Student: What does the starting design, a 93-residue minibinder against a DUF4364 domain-containing protein from the TACK group, look like in place?

Target: MIKKRTYLDIIAEILSAASVNEGVKKTHIMYRVNLSYNQLHYYLNFLTELNLLETVELSKSKVYKITSKGKEFLKEYEKIGKILTKSST

Starting binder: NDEDMTAEEIIREIRRLQREFRRVYPIAMRHYRRAMGLLMEVPASMGRREPVNQGVAAEGADLAIQVLRDVGQLLEILVRIQRLTRRLRELAQ

Predicted starting complex, target first:
């Protein structure tokens, strides 16, 4: 699909962006994933509620970090992409 | 592997894969329907300003992951059938 990103594509991009050890600020996610403020708020709350993403409090800021469950989701998502890439040959 | 298979072996494997697809598909559909039901509750809870039940959220996440596994399994079956079909046509030449 050189088409619009699906819901799953956006979730995977957020989880991938949050896959750094120290976590990432929400503005980094918004920038990297190209989200509006309303989309950012929705997905961050949704993924946190599902425990695919977690918040970590730092002294004056909050960062988002992928959970082990989020890594599991991302792993399965990436497997689908590999299967589809192989089928195009 | 595929290149070492006779035409008869290829046909047998395609039939096996078709049976496996028919077996897995309804199971995958049950997982999908259950996942959709649970995941629709997450946005509804957020709109009602109620805390999401952690058991519901955990089950929803597990089911979403299971649905991705199911999709991967079904896709692998289809891709293998496609490859074997191509090989069968090559042997016919």
């Amino acid at each position: 699909m050189i088409k619009k990103r699906t819901y799953l594509d956006i979730i995977a991009e957020i989880l991938s962006a949050a896959s750094v050890n120290e976590g990432v600020k929400k503005t980094h996610i918004m920038y990297r994933v190209n989200l509006s403020y309303n989309q950012l708020h929705y997905y961050l709350n949704f993924l946190t509620e599902l425990n695919l993403l977690e918040t970590v409090e730092l002294s004056k800021s909050k960062v988002y970090k992928i959970t082990s469950k989020g890594k599991e989701f991302l792993k399965e998502y990436e497997k689908i992409g590999k299967i589809l890439t192989k089928s195009s040959t | 592997n595929d290149e070492d298979m006779t035409a008869e072996e290829i046909i047998r494997e395609i039939r096996r894969l078709q049976r496996e697809f028919r077996r897995v598909y309804p199971i995958a559909m049950r997982h999908y329907r259950r996942a959709m039901g649970l995941l629709m509750e997450v946005p509804a809870s957020m709109g009602r300003r109620e805390p999401v039940n952690q058991g519901v959220a955990a089950e929803g996440a597990d089911l979403a992951i299971q649905v991705l596994r199911d999709v991967g399994q079904l896709l692998e079956i289809l891709v293998r059938i496609q490859r074997l079909t191509r090989r069968l046509r090559e042997l016919a030449q």

Tutor: Two binder helices meet a largely helical site. On helix 1, L39, V42, P43 and M46 cover the target's L50, F46 and N45. Along helix 2, I65, L68, V71 and L75 follow a mostly hydrophobic strip from the target's F73 to L84, while D62 and R69 form salt bridges. All structures and binding effects here are computed estimates, untested by experiment.

Student: Does L75E/E76N improve binding?

Tutor: No, a large predicted regression, with no reliable placement on the target. On helix 2, L75 and E76 originally touch the target's L84 and I83. Putting a charge against leucine is plausibly costly, but the two substitutions can't be separated.

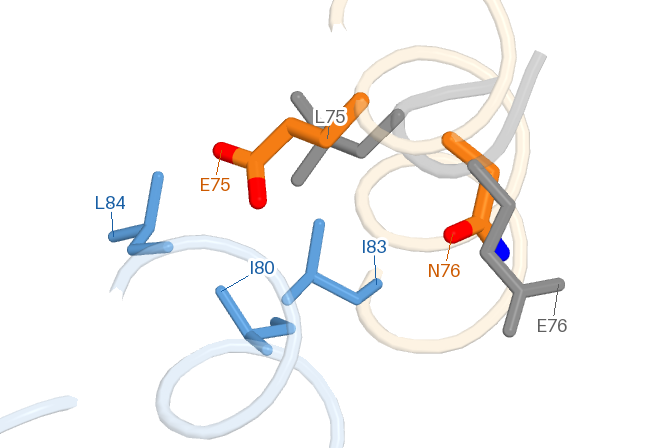
L75E/E76N near the target's I80, I83 and L84, with old side chains gray, new ones orange and target residues blue. In every panel, a dashed line is a polar contact in that particular model; the description keeps to bonds found in a majority of the models.

Student: Is binding lower or higher after L39V/L68A?

Tutor: Much lower, the prediction says, and the pose becomes uncertain. L39 on helix 1 meets the target's L50, and L68 on helix 2 nestles among its F73, E76, Y77 and I80. Shortening both probably leaves gaps.

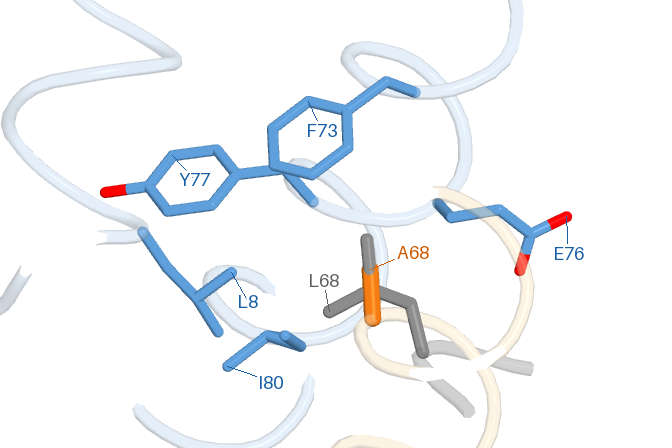
L68A beside the target's F73, E76, Y77 and I80.

Student: What happens to binding with A57G/E76I?

Tutor: It likely goes down. Both sit on helix 2: position 57 still only grazes the target, and isoleucine keeps the contact with target I83. Binder A61 and L68 gain contacts, but V42 loses the target's F46. Either substitution could be responsible.

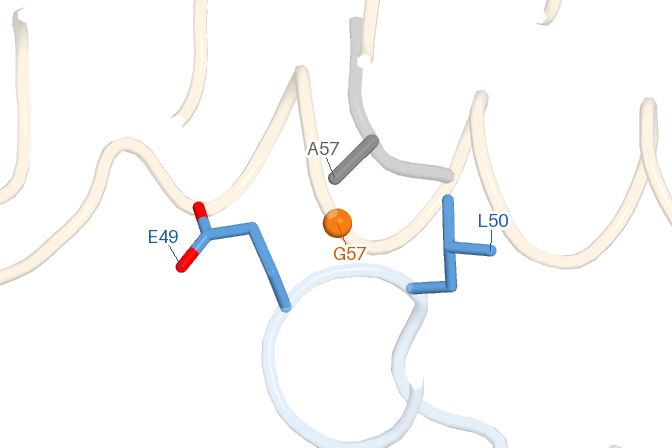
A57G near the target's E49 and L50.

Student: Your verdict on A35L/A61V: help, hindrance or neither?

Tutor: A major hindrance in the model, leaving no dependable pose. A35 on helix 1 has no lasting target contact, and A61 on helix 2 just brushes the target's L50 and L52. Both grow, and this round can't tell which matters.

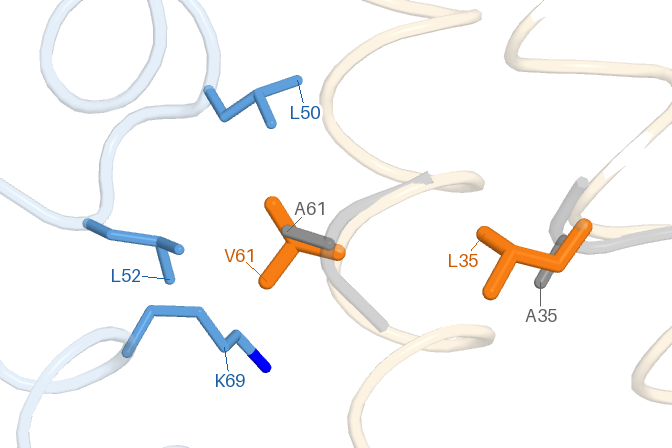
A35L/A61V with the target's L50, L52 and K69.

Student: Is R83Q an improvement?

Tutor: No, predicted binding is about the same. Neither side chain at this helix 2 position holds a target contact, so the charge seems dispensable. The starting design remains the incumbent.

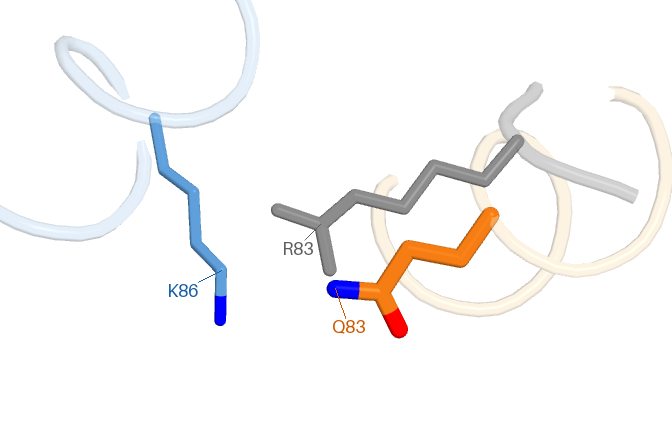
R83Q near the target's K86.

Student: Lower or higher after V52H?

Tutor: Predicted lower. The binder's loop residue V52 rests against the target's E49, and histidine gives up that contact. Binder R49 gains a salt bridge to E49, apparently too little to compensate.

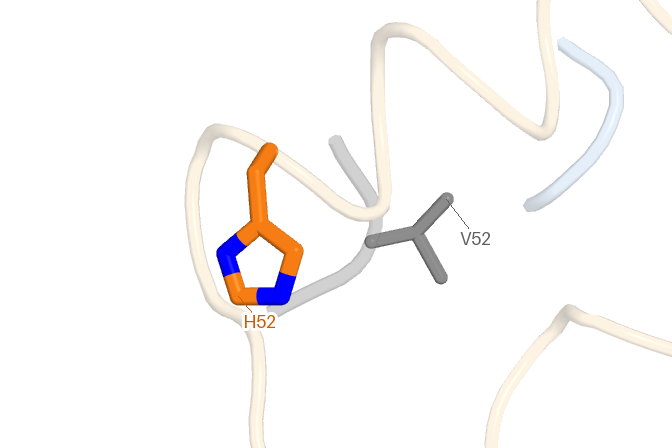
V52H, with the old binder laid onto the new pose and no target residue close enough to draw.

Student: What does D62W do to binding?

Tutor: It likely falls sharply, and the model can't settle on a pose. D62 on helix 2 pairs with the target's K69. Tryptophan removes the negative charge and adds bulk, and either could hurt.

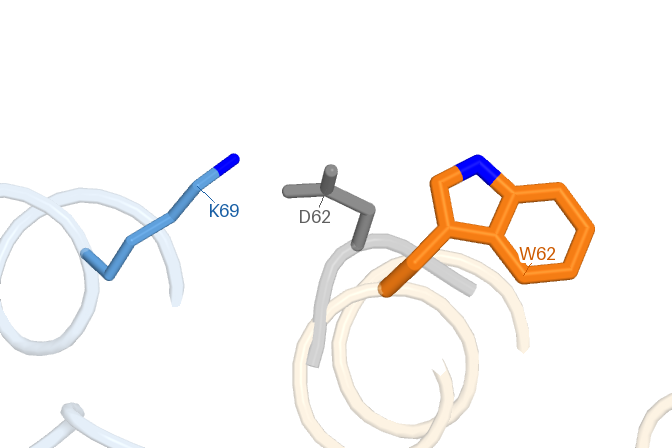
D62W beside the target's K69.

Student: Does I65E/E76Y help or hinder?

Tutor: It is predicted to hinder greatly, with no trustworthy pose. I65 on helix 2 lies against the target's K69, E72 and F73, where glutamate would face a ring and another acid. Tyrosine, replacing the binder's contact with target I83, may also contribute.

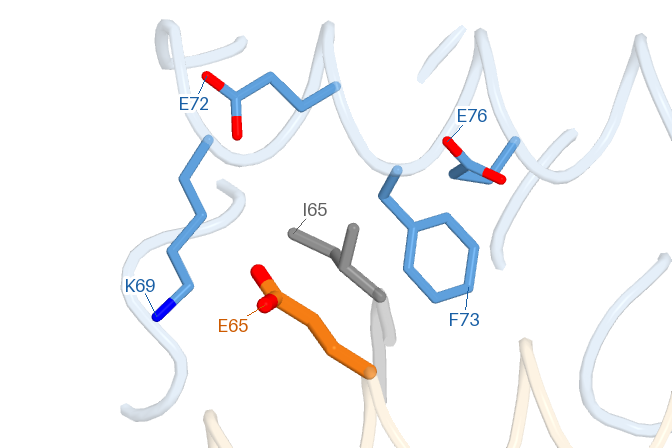
I65E among the target's K69, E72, F73 and E76.

Student: Does L68M bind better?

Tutor: No, a predicted regression. Methionine keeps all of leucine's partners and also reaches the target's L8, so the contacts don't explain it. Perhaps branched, less flexible leucine fits this hollow better.

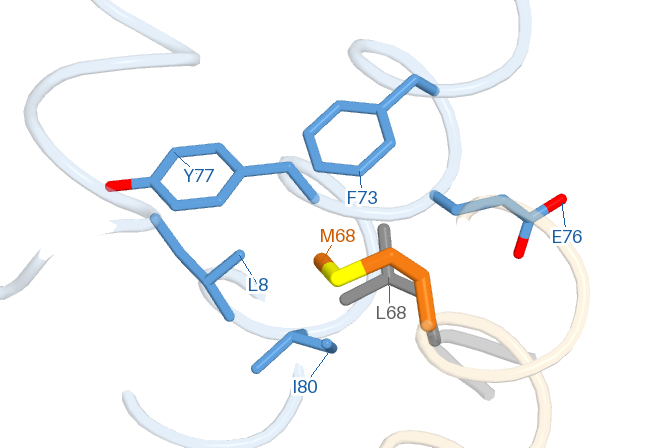
L68M with the target's L8, F73, E76, Y77 and I80.

Student: Is binding lower or higher with D62F/L68G?

Tutor: Far lower in the prediction, without a credible pose. The pair removes both the salt bridge to target K69 and the leucine beside target F73. Glycine may also loosen helix 2.

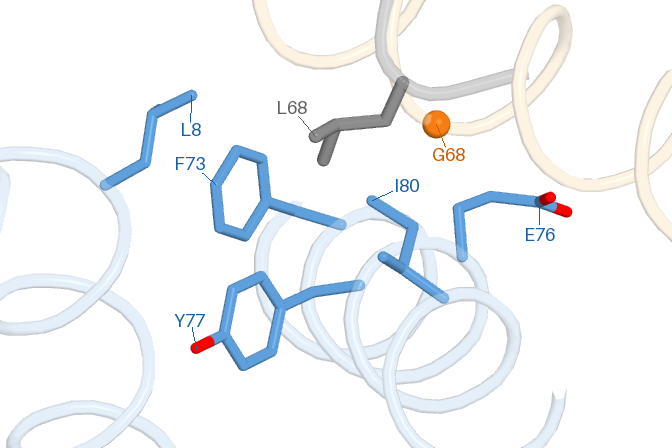
L68G facing the target's F73, E76, Y77 and I80.

Student: What happens with A61V alone?

Tutor: Binding likely rises substantially, making this the new incumbent. Where alanine hardly reached, valine sits against the target's L50 and K69, seemingly filling spare room. Binder V42 also gains target L50, and M46 gains target F46. The earlier A35L/A61V loss therefore points to A35L, alone or in combination.

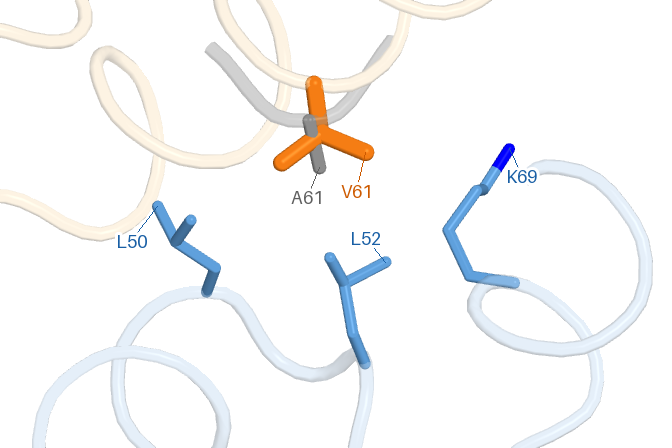
A61V beside the target's L50, L52 and K69.

Student: Your verdict on V61Y/I65M?

Tutor: A severe predicted hindrance, with the pose left in doubt. These helix 2 neighbours share the target's K69. Tyrosine may overfill valine's space, or methionine may fit target F73 less well than isoleucine.

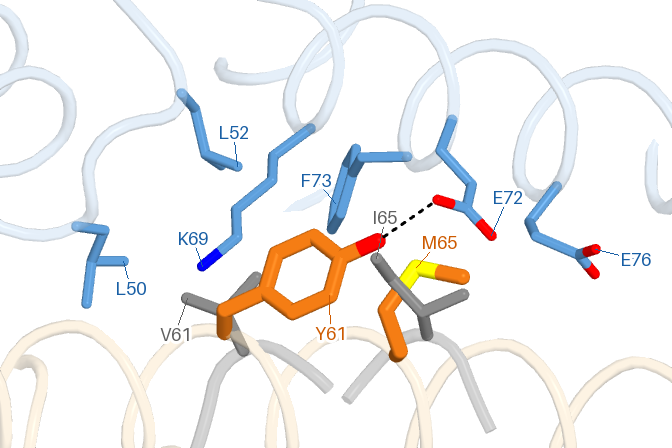
V61Y/I65M near the target's L50, K69, E72 and F73.

Student: Does R69N improve on the incumbent?

Tutor: No, it is predicted to bind less well. The incumbent's R69, on helix 2, forms salt bridges with the target's E72 and E76. Short, neutral asparagine manages only a hydrogen bond to E76, suggesting that this acidic patch prefers reach and positive charge.

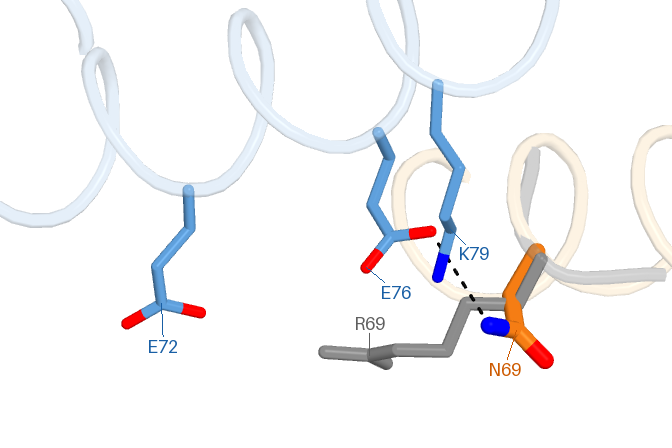
R69N near the target's E72 and E76.

Student: Lower or higher after L39F?

Tutor: Much lower, by the model's estimate. Phenylalanine loses leucine's contact with target L50. Further along helix 1, P43 and M46 lose target F46, and M46 loses target E49. The larger ring may shift this helix out of place.

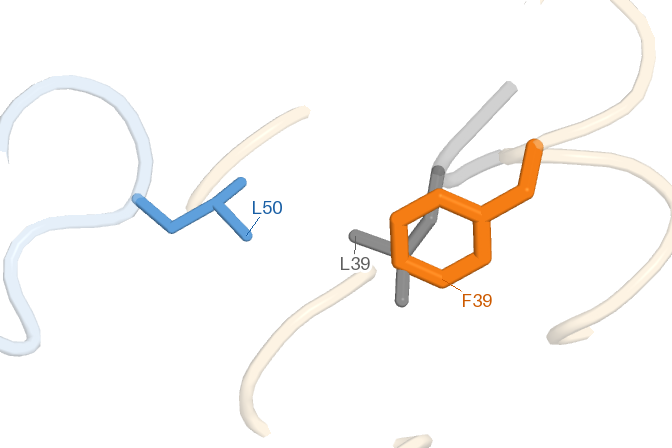
L39F near the target's L50.

Student: What becomes of binding with I65A?

Tutor: It likely drops steeply, and no convincing pose emerges. Alanine presumably can't cover the target's F73 and the stems of K69 and E72 as isoleucine does.

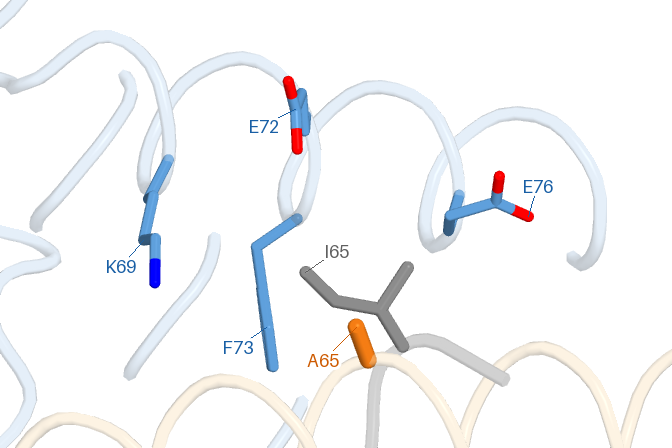
I65A facing the target's K69, E72 and F73.

Student: Is R15G/G72T a help, a hindrance or neither?

Tutor: A predicted help, and it joins A61V in the incumbent. On helix 2, G72 only skims the target's I80 and I83, whereas threonine settles against I83, although binder V79 loses target S87. Position 15, on helix 1, has no persistent target contact either way. That makes threonine the likelier cause, but neither substitution is tested alone.

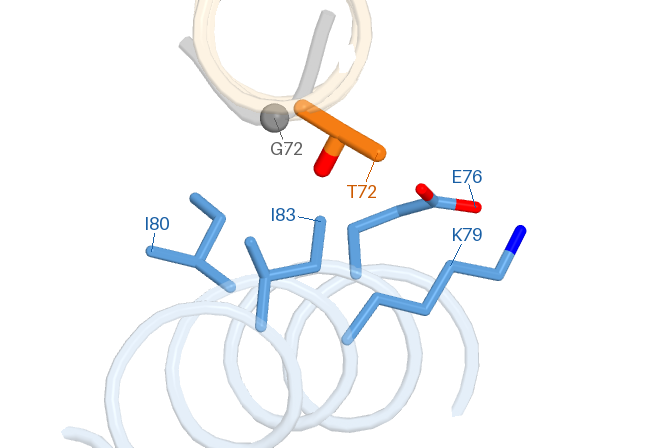
G72T near the target's I80 and I83.

Student: Does I65Q represent an improvement?

Tutor: No, a large predicted regression, with no secure pose. Glutamine has length but is polar and lacks isoleucine's branching. Together with alanine, it suggests that the surface around target F73 needs a well-shaped hydrophobic partner.

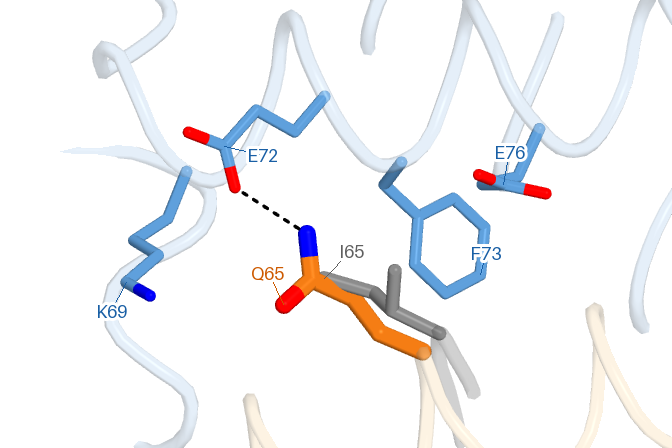
I65Q among the target's K69, E72 and F73.

Student: Is binding lower or higher after A57G alone?

Tutor: Far lower, as modelled. Alanine lightly touches the target's E49 and L50, and glycine only L50. Binder V52 loses target E49 while V42 gains it. These small shifts hardly explain so large a drop; glycine may destabilize helix 2 near the loop.

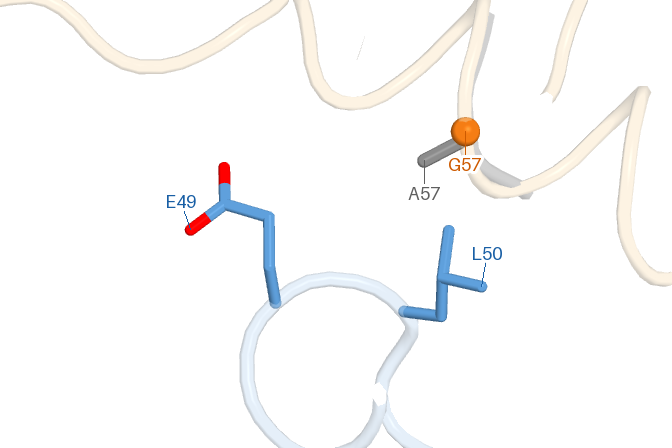
A57G beside the target's E49 and L50.

Student: Which design comes out best?

Tutor: The one carrying R15G/A61V/G72T. It is predicted to bind far better than the start, with a confidently modelled interface.

Final binder: NDEDMTAEEIIREIGRLQREFRRVYPIAMRHYRRAMGLLMEVPASMGRREPVNQGVAAEGVDLAIQVLRDVTQLLEILVRIQRLTRRLRELAQ

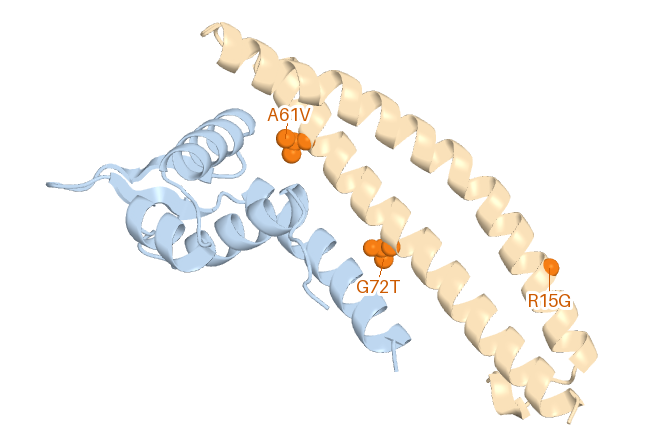
The final complex, with the target pale blue, the binder pale orange and side chains that differ from the start as orange spheres.

Student: So what does this target want from a binder?

Tutor: The predictions favor closely fitted aliphatic side chains: binder L39 and V61 at the target's L50, I65 and L68 around its F73, and loop V52 against its E49. V42, P43 and M46 cover target F46, while V71, T72 and L75 line target I80, I83 and L84, though none of those six is probed singly. Charges should complement the target, with D62 facing its K69 and R69 facing its E72 and E76.

Modest growth into spare room is favored at binder position 61, and probably at 72. The predictions argue against bulky rings at 39 and 62, small or polar residues at 65, methionine at 68, histidine at 52, glycine at 57 and giving up either charged anchor.